Substitutions in a nanobody against a NadR/Ttd14 AAA domain-containing protein

Target, the NadR/Ttd14 AAA domain-containing protein from Acytosteliaceae (possibly one domain of it): MINNKKETILKICFIGGESVFKTTVSKRLATHFNTSYVEEYARIYFKDRDFNLNPFVNNDFINVCKGQLELEQQLMVDNHTQNLLMCDTCPLATLVWSDTLIGSHDPLVEQYIDYSYYHLYLLLDCNGVKWVDDGELRLIEDSNERIDFQARLEQQLKKRSIPYHIVKGDLEQREKTSINIINELISKTRLNNQ

Starting nanobody, numbered sequentially along the chain: EVQLVESGGGQVETGGSLRLSCQASGSTFNIPMVAWFRQRPGKEREFVATILRRSGVETYGSSVKGRFTISRDNAKSTVYLQMNSLKPEDTAVYYCYADLRYSASWGQGTQVTVSS

All structures and binding outcomes described here were computed, and none was measured.

Step 1. Grafting L52V onto the starting nanobody, the first baseline, loosened its predicted grip on the target. Leu52, in the binder's CDR2, had rested against target Tyr117. Valine is also hydrophobic but one carbon shorter, and may have lacked the reach. The variant could not be placed reliably on the target, so its contacts were unknown.

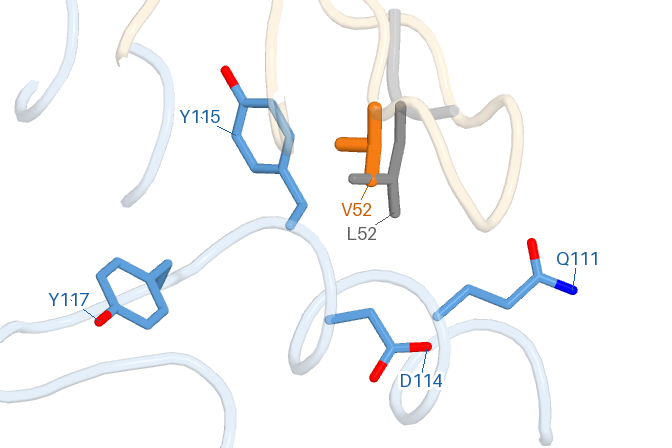
L52V near target Gln111, Tyr115 and Tyr117, with the old side chain in gray, the new one in orange and target residues in blue. Each close-up shows one of several predicted models, with close polar atoms joined by dashes; the text counts only contacts that most of the models share.

Step 2. For the binder in complex with the target, S55Y was predicted to reduce affinity. The small CDR2 residue Ser55 had sat against target Gln111. No dependable binding position emerged with tyrosine, whose ring may have been too bulky for so close an approach.

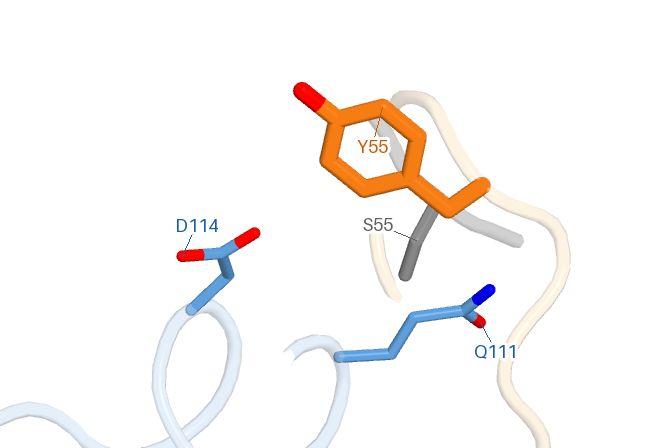
S55Y, laid onto the baseline pose, near target Gln111 and Asp114.

Step 3. The modelled grip of the D99G variant loosened. Asp99, in CDR3, had only brushed target Thr8 and Lys11, and the variant's placement was uncertain. Such faint contacts explained little, although glycine did remove a negative charge near the lysine and may have made the loop more flexible.

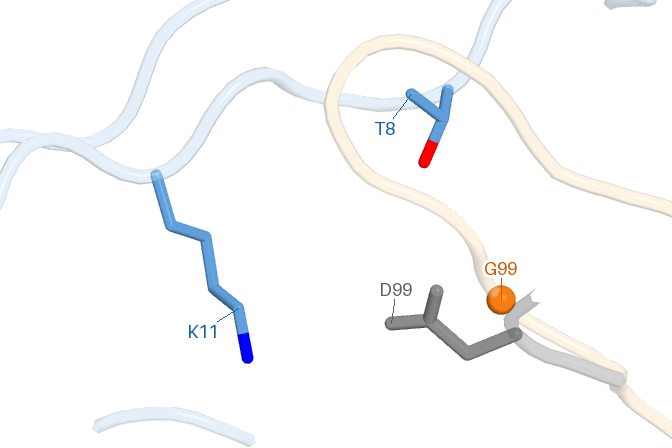
D99G, laid onto the baseline pose, near target Thr8 and Lys11.

Step 4. Adding M33N+E58T greatly improved the predicted grip, and this variant became the baseline. In CDR1, Met33 had leaned on target Tyr117, whereas Asn33 only grazed Asp114, Ser116 and Tyr117. In CDR2, Glu58 had made no lasting contact, and Thr58 lightly met target Tyr112. Binder Thr50 and Leu52 both gained contact with target Leu69, though binder Arg45 came near the like-charged target Lys5. The benefit may have come from CDR2 seating better against the Leu69 helix, but neither substitution was tested alone.

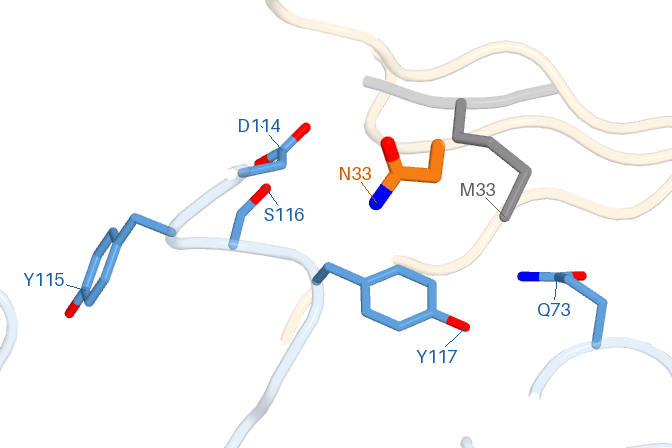
M33N near target Gln73, Asp114, Ser116 and Tyr117.

Step 5. In the complex, S55N+R101Q was an affinity-reducing change by prediction. Asn55 kept the serine's contact with target Gln111 and its hydrogen bond to that residue's backbone. In CDR3, Arg101 had lain against target His119 and hydrogen-bonded to its backbone, but the shorter, neutral Gln101 hardly reached it. Binder Phe47 also lost contacts with target Glu70 and Gln74, while binder Asn33 and Tyr97 gained hydrogen bonds to target Ser116 and the Ile9 backbone. Losing the arginine was a plausible cause, though the pair could not be separated.

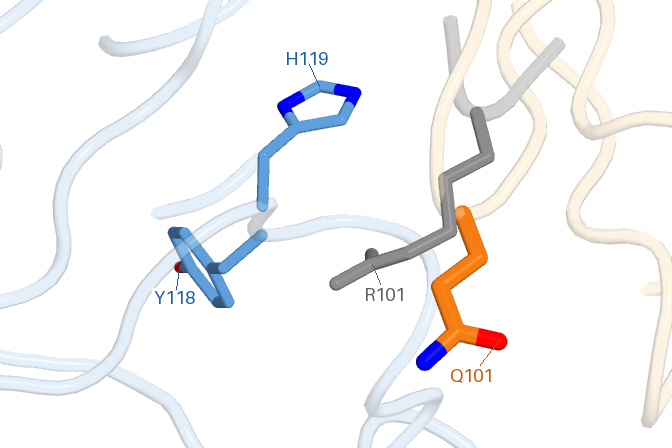
R101Q near target Tyr118 and His119.

Step 6. The computed grip of the L52V variant, this time made on the step 4 baseline, loosened sharply. Binder Leu52 now nestled against target Leu69 and Tyr112, and valine again left the complex without a trustworthy arrangement. Its poor showing in both backgrounds suggested that this position needed leucine's length.

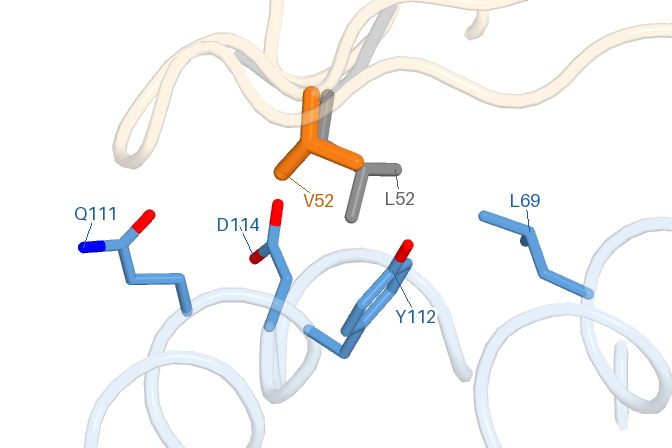
L52V near target Leu69, Gln111 and Tyr112.

Step 7. Introducing S103Y+A104K into the baseline greatly weakened its predicted hold. In CDR3, Ser103 had skimmed target Thr8 and Asn193, and Ala104 had sat against Thr8. The variant had no reliable placement. Two large side chains may have crowded this spot, and the lysine brought positive charge toward a target segment containing Lys5 and Lys6, but either substitution could have been responsible.

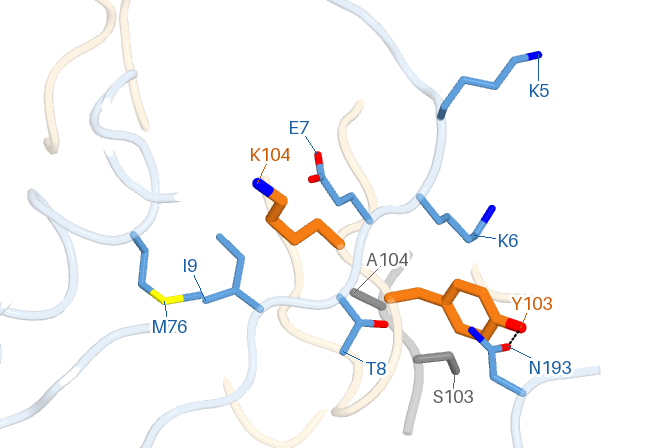
S103Y+A104K near target Lys5, Lys6, Thr8 and Asn193.

Step 8. With the target bound, L52I was computed to lower affinity. Binder Ile52 kept leucine's contact with target Leu69 but lost Tyr112. Farther away, binder Arg101 lost its hydrogen bond to the target His119 backbone, and binder Tyr102 parted from target Asn192. Isoleucine matches leucine in size but, like valine, branches next to the backbone. Shape therefore seemed to matter here as well as length.

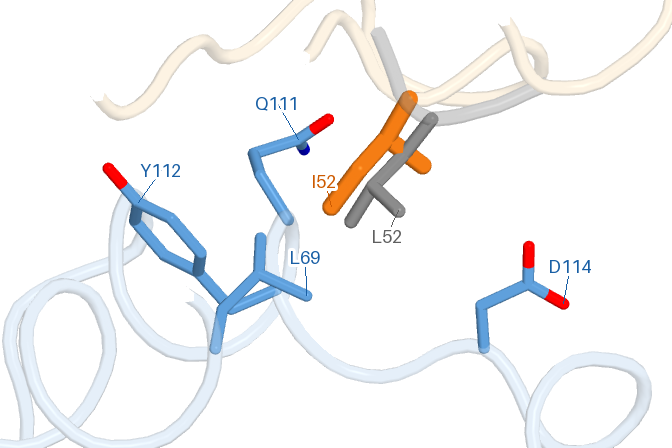
L52I near target Leu69, Gln111 and Tyr112.

Step 9. The predicted grip of the D99R variant was far looser. In this baseline, binder Asp99 hydrogen-bonded to target Thr8 and formed a salt bridge with Lys11, on a target strand. Arginine gave no credible bound arrangement. It would have removed that attraction and set a longer, positive side chain beside the lysine. Together with step 3, this pointed to a preference for negative charge.

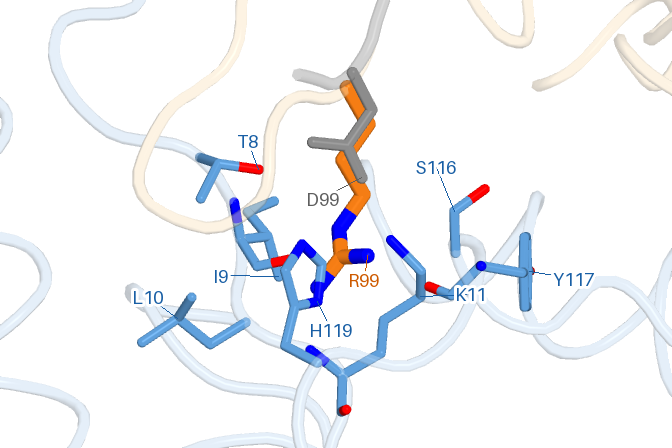
D99R, laid onto the baseline pose, near target Thr8, Lys11 and His119.

Step 10. Grafting A104G onto the baseline improved its predicted grip, and the substitution was carried forward. Binder Ala104 had pressed on target Thr8, which Gly104 only brushed. Binder Asn33 and Tyr97 gained hydrogen bonds to target Ser116 and the Ile9 backbone, and binder Arg45 left target Lys5. On the other hand, binder Phe47 lost contacts with target Glu70 and Gln74, and binder Lys65 neared the like-charged target Lys66. Glycine may have let CDR3 settle more comfortably. However, most of these shifts had also appeared in step 5, so they alone did not explain the gain.

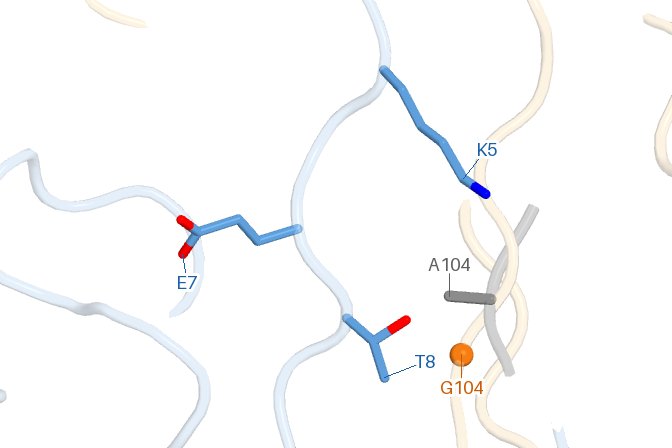
A104G near target Lys5, Glu7 and Thr8.

Step 11. For the bound nanobody, V57L+R101G was predicted to reduce affinity greatly. Val57, in CDR2, had fitted against target Gln111 and Tyr112, and binder Arg101 had hydrogen-bonded to target Tyr115 in this baseline. The variant's position on the target was unresolved. Leucine may have overfilled the valine's space, while glycine removed the arginine's long polar reach and may have slackened CDR3. Their separate effects were unknown.

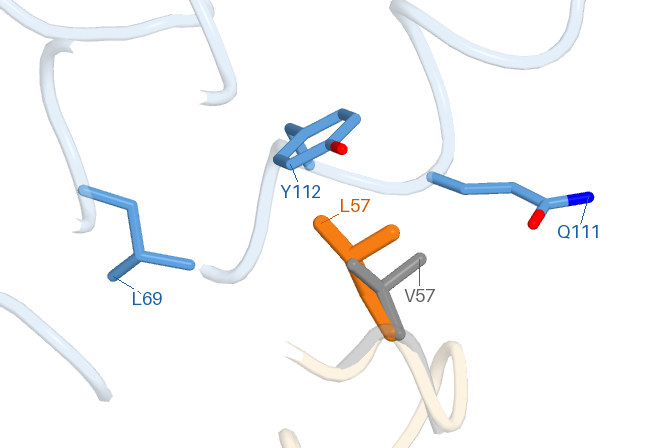
V57L, laid onto the baseline pose, near target Leu69, Gln111 and Tyr112.

Step 12. The modelled grip of the T59I+D99G variant loosened a great deal. Thr59, in CDR2, had contacted target Leu69 and Glu70 and hydrogen-bonded to the latter, while binder Asp99 had paired with target Lys11. No convincing complex emerged. Isoleucine lacks threonine's hydroxyl and glycine has no charge, so neither polar link could have been kept as it was. Since D99G had already fared poorly alone, this step said little about T59I itself.

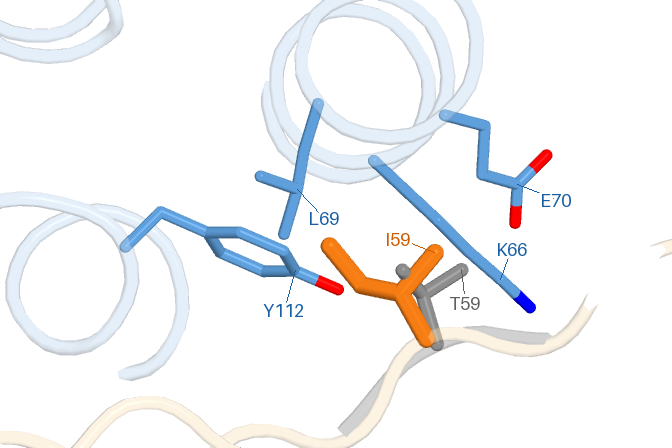
T59I, laid onto the baseline pose, near target Lys66, Leu69 and Glu70.

Step 13. Placing Y102R+S103D on the baseline weakened its computed hold. Tyr102, in CDR3, had lain against target Leu185 and Lys188, with a backbone hydrogen bond to Thr189. Arg102 made only glancing contacts in that area, and Asp103, like the serine before it, scarcely engaged the target. Hydrogen bonds from binder Asn33 to target Ser116 and from the binder Leu100 backbone to target His119 also disappeared. A flat ring probably suited this partly hydrophobic surface better than a flexible charged chain, although the aspartate may have contributed.

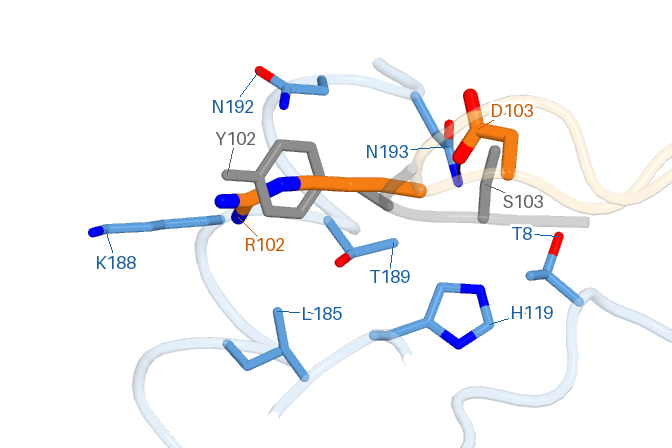
Y102R+S103D near target Thr8, His119, Leu185, Lys188 and Thr189.

Step 14. In the complex, Y102W was expected to reduce affinity. Binder Trp102 kept contact with target Leu185 and reached Leu10 and His119, but gave up Lys188, and its backbone hydrogen bond moved from Thr189 to Thr8. Among other changes, binder Asn33 switched from target Ser116 to Asp114, binder Arg54 lost a backbone hydrogen bond to Asp114, and binder Glu44 approached the like-charged target Asp78. The larger ring may have nudged the interface out of position, so being aromatic was apparently not enough.

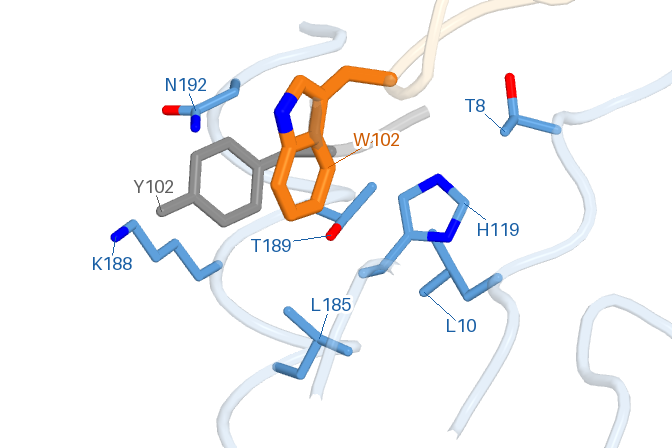
Y102W near target Thr8, Leu10, His119, Leu185 and Thr189.

Step 15. The predicted grip of the Y97L variant slackened severely. Tyr97, at the base of CDR3, had rested on target Met76 while hydrogen-bonding to the Ile9 backbone. The leucine variant could not be positioned with any certainty. Leucine is hydrophobic but has neither the ring nor the hydroxyl, so it probably could not span those two parts of the target.

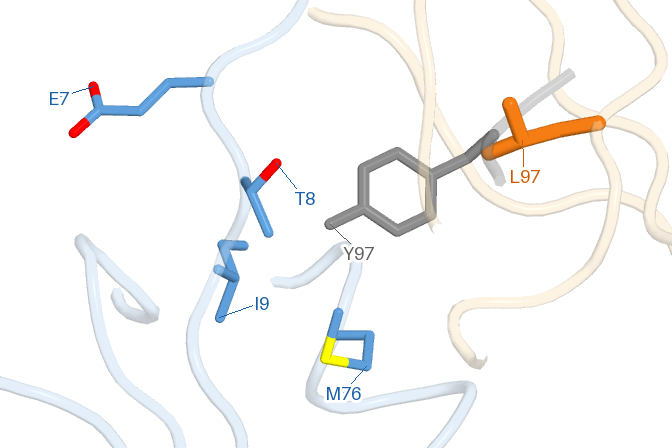
Y97L near target Thr8, Ile9 and Met76.

Step 16. Grafting P32I onto the baseline strengthened its predicted grip, and the substitution was kept. Pro32, in CDR1, had made no persistent contact, whereas Ile32 lay against target Ser116 and Tyr117. The binder shifted on the target: its Asn33 traded a hydrogen bond with Ser116 for one with Gln73, its Phe37 gained Gln73, and its Phe47 regained Glu70. Binder Leu52 lost target Tyr112, and binder Arg54 lost its backbone hydrogen bond to target Asp114. The gain plausibly came from covering the Tyr117 ring with a hydrophobic side chain, perhaps helped by lifting proline's constraint on the backbone.

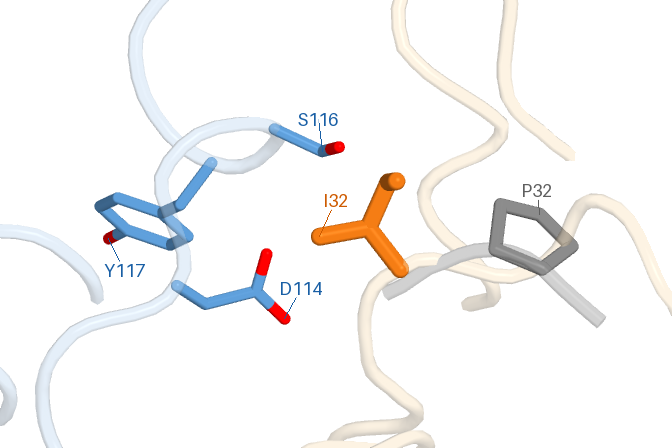
P32I near target Asp114, Ser116 and Tyr117.

The best design overall carried P32I+M33N+E58T+A104G. Its interface was modelled with confidence, and it was predicted to bind far better than the starting nanobody.

Final sequence: EVQLVESGGGQVETGGSLRLSCQASGSTFNIINVAWFRQRPGKEREFVATILRRSGVTTYGSSVKGRFTISRDNAKSTVYLQMNSLKPEDTAVYYCYADLRYSGSWGQGTQVTVSS

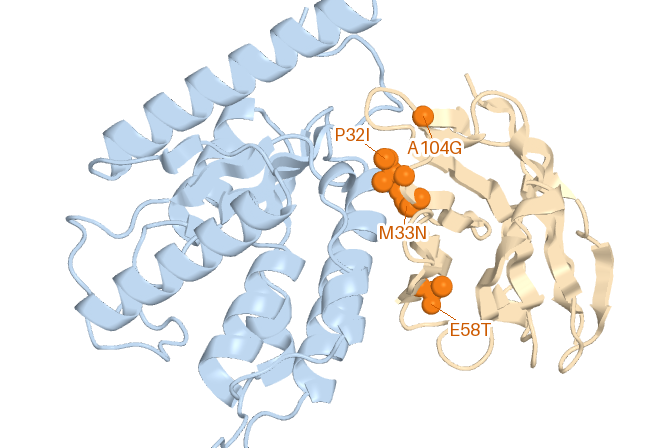
The whole final complex, with the target in pale blue, the binder in pale orange and the side chains that differ from the start as orange spheres.

Along the target helix from Lys66 to Val77, the predictions favored hydrophobic cover with polar partners alongside. Binder Phe37, Phe47 and Trp106 together covered Glu70, Gln73, Gln74, Met76 and Val77, and binder Lys65 formed a salt bridge with Glu70, although these framework positions were never varied. Leucine was preferred at binder position 52, against target Leu69, and tyrosine at 97, against Met76. Asn33, which ended up hydrogen-bonded to target Gln73, was favored together with Thr58, but their individual worth remained unknown.

Around target Gln111 to His119, the predictions favored a hydrophobic isoleucine at binder position 32, against Ser116 and Tyr117, and a small serine at 55, beside Gln111. Evidence for keeping binder Val57, Thr59 and Arg101, the last reaching the target backbone near His119, came only from paired substitutions. Near target Thr8 to Lys11, the preferred binder residues were an acidic Asp99 to pair with Lys11, tyrosine at 102 and glycine at 104.

The changes to avoid, by these predictions, were side chains branched next to the backbone at binder position 52, a bulky ring at 55, leucine at 97, a lost or reversed charge at 99, tryptophan at 102, and a pair of large residues at 103 and 104.